A binder for this site on a 2'-5' RNA ligase family protein faces a mixed surface, where exposed aromatic and aliphatic side chains lie among charged ones on helices and loops. It has to cover the nonpolar groups without burying charges that have no partner.

Target sequence: MYHLSLYFDEKTTKQLQTYQIHLSQSLKPTVHLTLIRFDSHHLDWIIQELDNLLKEYRIFELYFVSLGSLQAKHLFIQPVYHASLHDLMKKIDLIIKCDPSVHLSSYYQFLNWLPHVTIARNQNRQQITQNFSLLNQQFKPFKGKVTQIRLTHLQPYQEIKVWNLR

The starting design, an 80-residue minibinder of three helices: SEAEIIRNLQEELDFYGLTGPAREALIRAYKDNLRAYFDLMDAEERSGGSRRSRREVRRRRREFLDAYAVALRELRKVLQ

Computed backbone of the complex, before any changes:
Amino acid sequence: MYHLSLYFDEKTTKQLQTYQIHLSQSLKPTVHLTLIRFDSHHLDWIIQELDNLLKEYRIFELYFVSLGSLQAKHLFIQPVYHASLHDLMKKIDLIIKCDPSVHLSSYYQFLNWLPHVTIARNQNRQQITQNFSLLNQQFKPFKGKVTQIRLTHLQPYQEIKVWNLR
Amino acid sequence: SEAEIIRNLQEELDFYGLTGPAREALIRAYKDNLRAYFDLMDAEERSGGSRRSRREVRRRRREFLDAYAVALRELRKVLQ
């Protein structure tokens, strides 16, 4: 299982981390926005195409505007879905979709994607209610900078490739 | 299914606003690539390890690699 995710500059990372709730879990990876999860039999070819796209890709901003809950077990911060994020996701989606082996899995669904940064995981319903109320009192929209993209494997955890944006 | 995969591709290309000959060339290349991959999977599944069946798998792999290269080339035109 591979993940392709956005990472942020130090200032943005610290801002997101002020909302993060630690429940004795490993914090790897740090706060991030996952673009896509996929499997592939031809990962080296996908990496080559991603390298062509991303090696000169420019730093861009996101506007983090809302606090939300996913499946009543996860809390997240959501950015505005504007052209910069859409254009990147389009190119990545089409590159990955070119590998037929990706379609052997059913979890790849671009049109139903909700961009988010998870700030709490594995909460029960009481924790979700309490933590959402607390964080919602403090939350203010803010701009962040996307400065890095990482390709990772999860079992076992491994960083396969890192692209630093320019 | 192949038909479902291609329908999803067409819907995404519509969402992206991609039209014209480059779109049609991409869809055709993508279909050929999917077919070549599934033919390779069938040959691999049917292989009993014989010299003849191993040659068939190698031929299908070459055909898939060629079709994938074509699909990547058409994709790069679309993404320019």

All structures and binding effects described here are predicted by computation, and none has been measured. Each variant is built on and compared with the template, the best design so far. Mutations are always in the binder, and target residues are labelled as such.

The first variant, I5F with Y16A and Y68R, ranks lower than the starting design. On helix 1, Y16 lies against target H86, K90, L94 and F110 and hydrogen-bonds to target D93, whereas alanine reaches only K90. On helix 3, Y68 fits against target H42, W45, C98 and D99, of which arginine keeps only W45. Position 5 trades target H103 for K97. Losing the tyrosine rings is a likely cost, although the mutations cannot be judged separately.

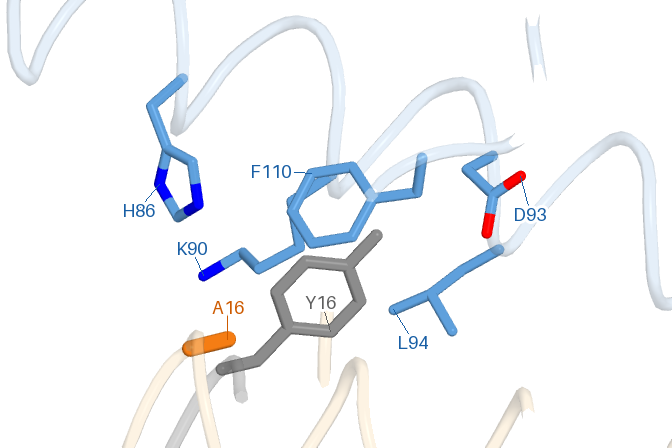
Y16A beside target H86, K90, D93, L94 and F110, with the old side chain in gray, the new one in orange and target residues in blue. Each close-up shows one of several predicted models, with close polar atoms joined by dashes; some don't hold up in repeat predictions, and the text doesn't count them.

Y68E alone is computed to be strongly unfavorable. No reliable bound arrangement emerges, so there are no new contacts to read. Glutamate would put a negative charge near target D99 and remove the ring that covers target W45, and either could plausibly hurt.

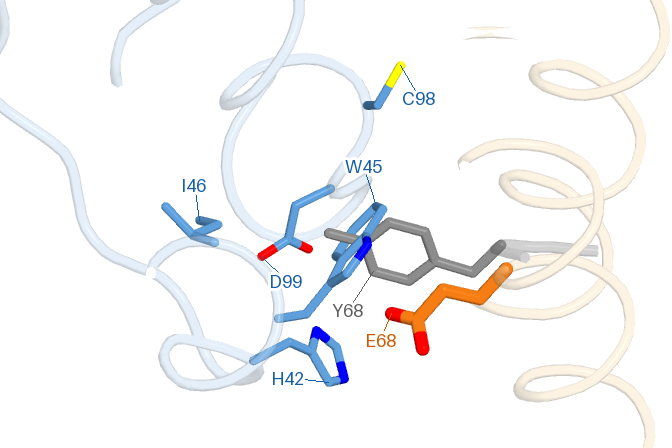
Y68E with target H42, W45, I46, C98 and D99.

Together, Y37E, L72F and L75K come out far behind in the prediction. In the template, Y37 on helix 2 hydrogen-bonds to target H41 and rests on target H42, P100 and S101. On helix 3, L72 meets target E49 and C98, and L75 meets target L94 and I95. The variant cannot be placed with confidence, perhaps because charges now occupy packing positions.

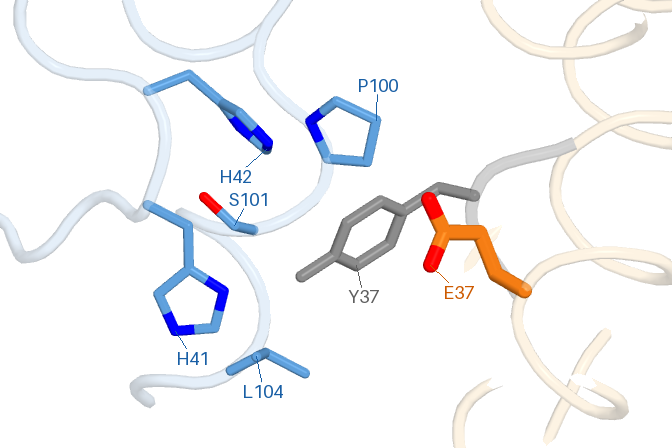
Y37E laid onto the earlier design's pose, near target H41, H42, P100 and S101.

For Y37V by itself, the predicted effect is large and negative. Again the binding mode is uncertain. Since valine adds no charge, the result suggests that the tyrosine's reach matters along the loop bearing target P100. Valine's branched side chain also tends to suit helices poorly.

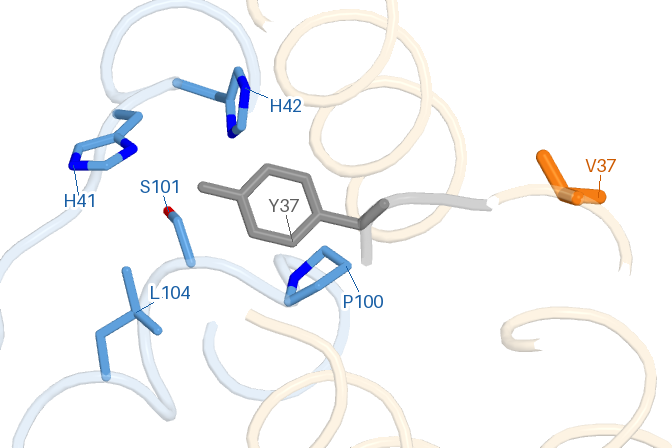
Y37V superimposed on the earlier design's pose, with target H41, H42, P100 and S101.

Y68L ranks lower than the template. Leucine retains target W45 and C98 but loses H42 and D99, and binder F64 slips off target W45. The penalty is milder than with glutamate, which suggests that a nonpolar side chain can do part of the ring's job.

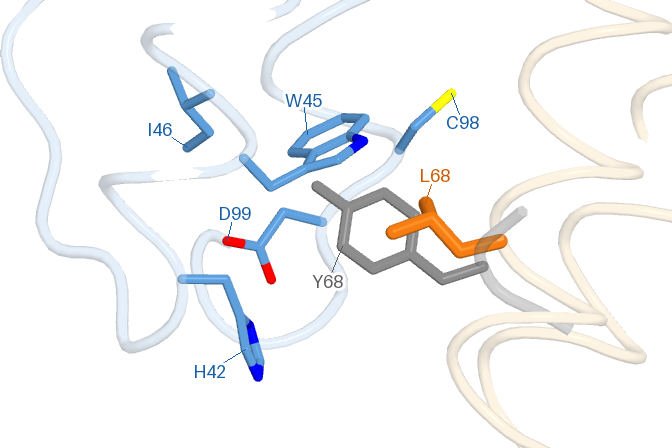
Y68L among target H42, W45, I46, C98 and D99.

The combination of I5G, E11D and F15L, all on helix 1, ranks far lower. In the template, I5 contacts target H103, E11 only grazes target L111, and F15 sits against target H86, F110 and L111. The variant yields no dependable complex. Leucine may cover that patch less well, while glycine and aspartate may weaken the helix.

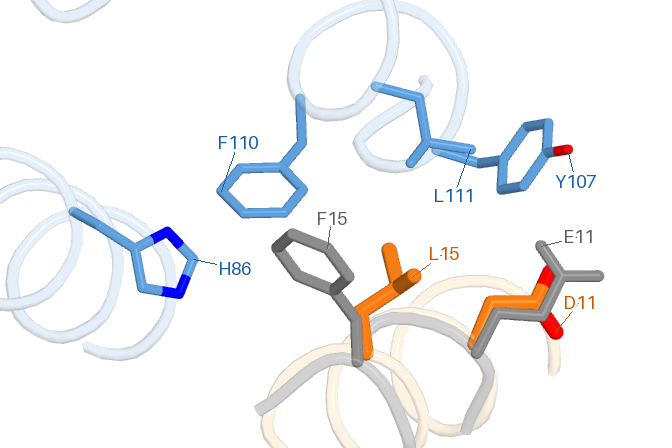
F15L and E11D with target H86, Y107, F110 and L111.

F15Y with D32A comes out ahead in the prediction and becomes the template. Tyrosine keeps a ring against target H86, F110 and L111, while position 32 on helix 2 has no lasting target contact in either form. Target W45 gains binder A69 and L72 as neighbors and loses binder F64. These contacts do not show which mutation helps.

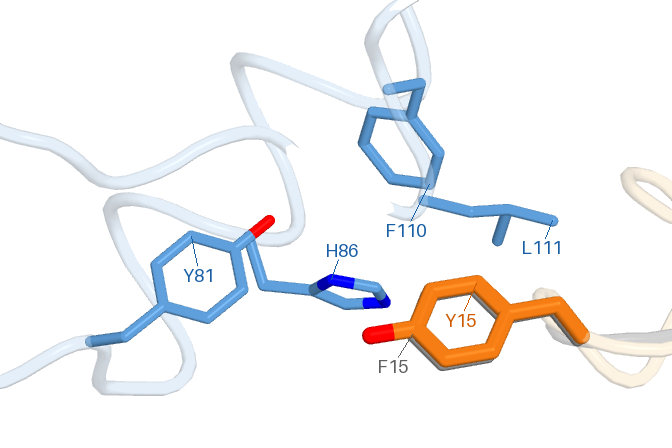
F15Y beside target Y81, H86, F110 and L111.

I5R is computed to be favorable and is carried forward. In place of isoleucine's packing against target H103, arginine hydrogen-bonds to the backbone of target P100. A long hydrogen-bond donor seems to suit this loop, even though binder Y30 loses its hold on target K97 and C98.

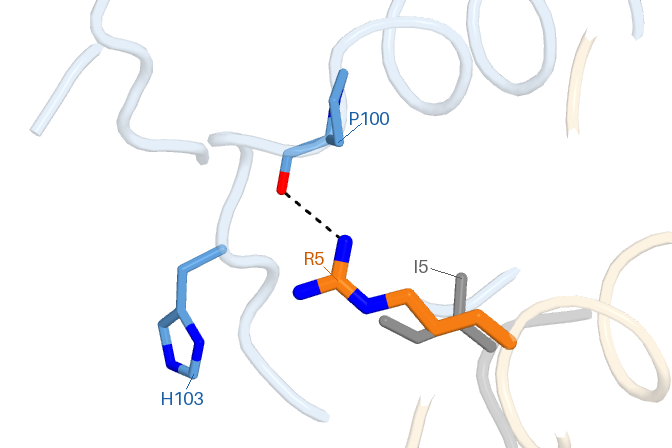
I5R with target P100 and H103.

On this template, Y68Q has a strongly negative predicted effect. Glutamine touches and hydrogen-bonds to target W45 but gives up H42, C98 and D99. Binder L65 and A69 also leave target W45. The new hydrogen bond apparently cannot repay the loss of broad aromatic packing.

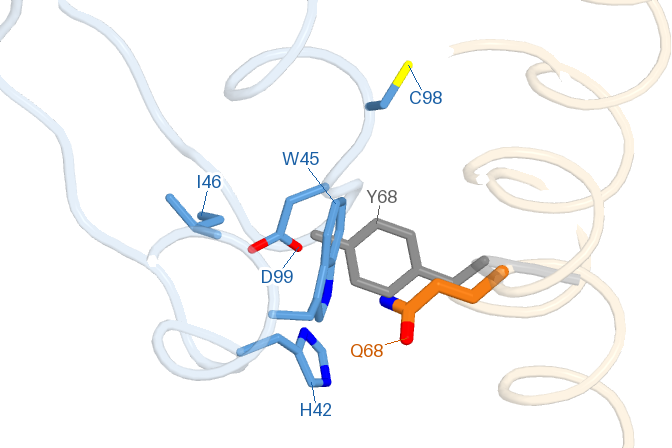
Y68Q near target H42, W45, I46, C98 and D99.

A variant carrying L34G, Y37R and L72V ranks far lower. Glycine all but abandons target P100, and valine keeps target E49 while losing W45 and C98. Arginine still lies along target P100 and S101, but binder R5 loses its backbone hydrogen bond. Shrinking the leucines probably loosens the fit, though Y37R may contribute too.

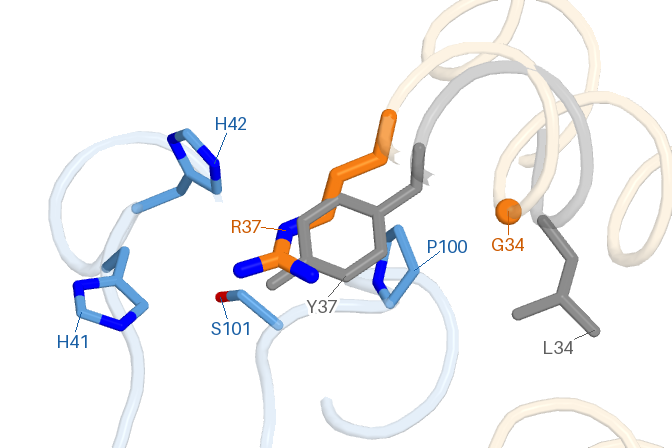
Y37R and L34G with target H41, H42, P100 and S101.

R5A, E12N and A69Y are jointly computed to be very unfavorable. Alanine cannot make arginine's hydrogen bond to target P100. Asparagine removes a negative charge near target D93, but it also forfeits the salt bridge to target K97. Y69 contacts target W45 as alanine does, while binder L72 loses target W45 and C98. Any relief of repulsion seems to be outweighed by these losses.

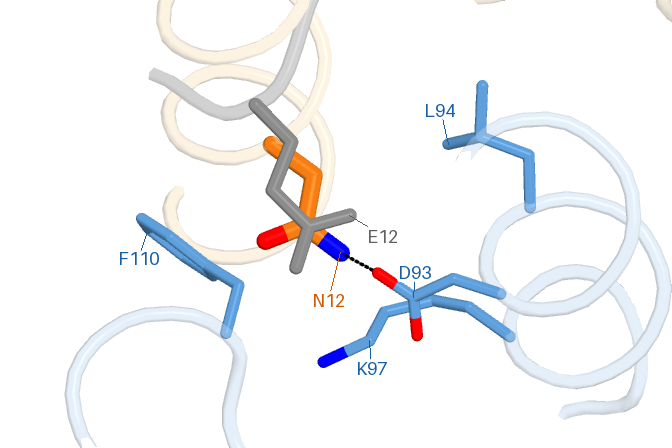
E12N beside target D93, L94, K97 and F110.

With N33M, L65E and A71F, the design comes out behind in the prediction. Methionine on helix 2 stays against target P100 without asparagine's hydrogen bond to the backbone of target C98. F71 settles on that cysteine as binder Y68 loses it, and E65 brings a charge against target W45. Competition between the rings or the poorly matched glutamate could be responsible.

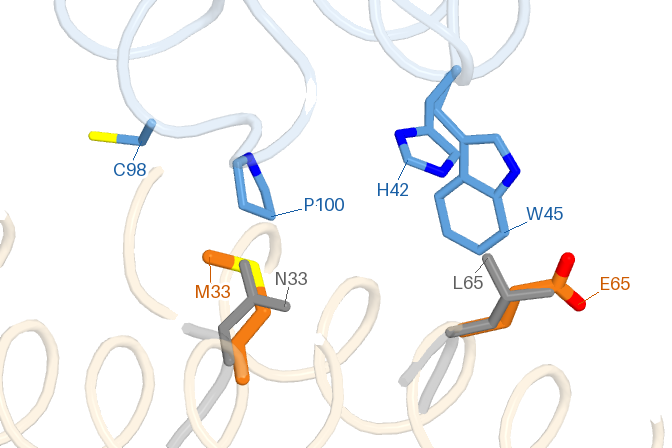
N33M and L65E with target H42, W45, C98 and P100.

The predicted effect of L9M, Y15R and R76M is strongly negative. Arginine at 15 keeps target L111 but loses H86 and F110, and M76 exchanges a salt bridge with target E49 for contact with target I95. M9 newly reaches target K97, which appears too little to offset the missing ring and charge pair.

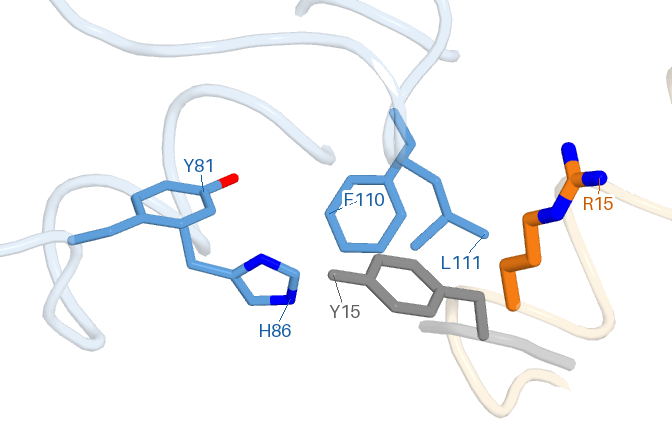
Y15R near target Y81, H86, F110 and L111.

Y30S, L65H and L72K together rank lower. Y30 only brushes target K97 in this template, so serine has little contact to lose, and H65 remains on target W45. Lysine forms a salt bridge with target E49 but surrenders leucine's contacts with target W45 and C98. That may be a poor trade, although it is not tested alone.

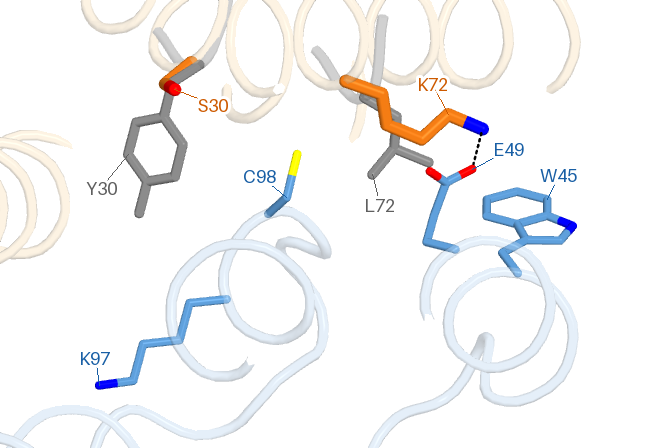
L72K and Y30S with target W45, E49, K97 and C98.

Combining N8E, N33L and R55A gives a variant that ranks higher and becomes the template. Leucine replaces the backbone hydrogen bond to target C98 with packing against that residue, and it still covers target P100. E8 merely skims target F110, position 55 makes no persistent contact, and binder Y16 loses its hydrogen bond to target D93. Better nonpolar fit at 33 is a reasonable explanation, but the other mutations could act through the binder's own helices.

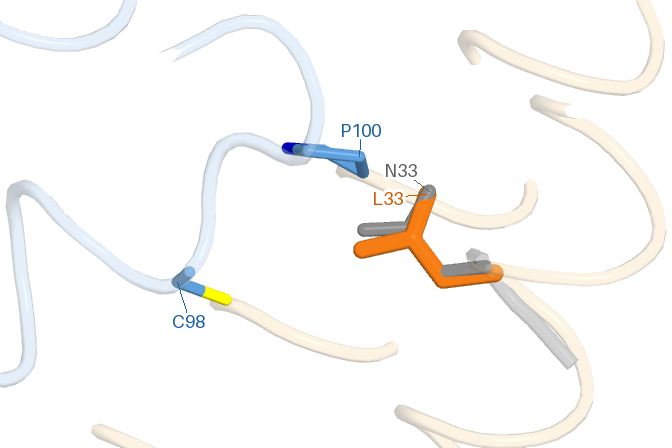
N33L beside target C98 and P100.

L34A with L79Q comes out far behind in the prediction. Alanine no longer reaches target P100. Near the end of helix 3, glutamine stays against target K91 and adds a hydrogen bond to its backbone, while binder E12 loses its salt bridge to target K97. As with L34G, uncovering the proline is a plausible cost, though neither variant isolates it.

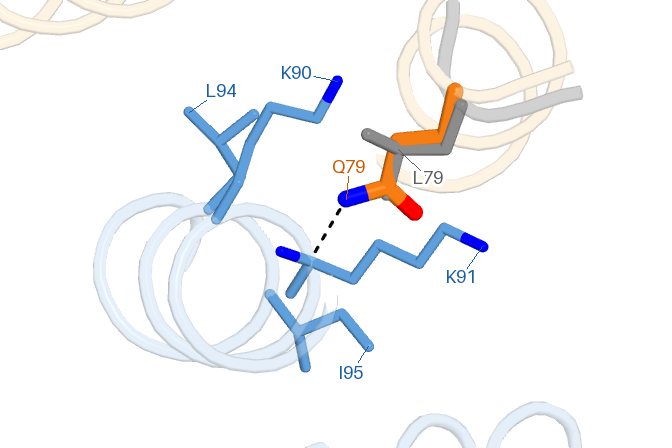
L79Q with target K90, K91, L94 and I95.

The best design overall carries I5R, N8E, F15Y, D32A, N33L and R55A. It ranks far higher than the starting design, and its interface is predicted with confidence.

Its sequence: SEAERIRELQEELDYYGLTGPAREALIRAYKALLRAYFDLMDAEERSGGSRRSRAEVRRRRREFLDAYAVALRELRKVLQ

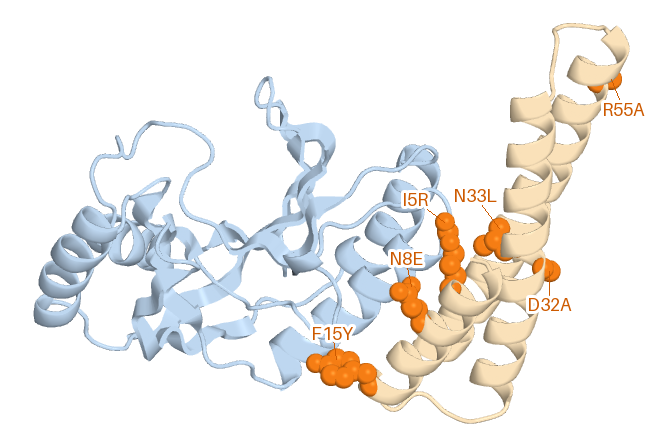
The whole final complex, with the target in pale blue, the binder in pale orange and side chains that differ from the start as orange spheres.

The predictions favor a binder that covers this target's nonpolar patches with rings and leucines. The clearest evidence, from single mutations, supports Y68 against target H42, W45, C98 and D99, Y37 along target P100 and S101, and R5 donating a hydrogen bond to the backbone of target P100. Combined mutations suggest, less firmly, an aromatic residue at 15 for target H86, F110 and L111, with Y16 beside it. They also point to leucines at 33 and 34 around target P100, at 65 and 72 on target W45, and at 75 against target L94 and I95.

Around that packing, the favored designs keep salt bridges from binder E12 to target K97 and from binder R76 to target E49. The predictions argue against replacing the tyrosines with small or charged residues, shortening the interface leucines, or giving up broad packing for an isolated polar contact near target W45.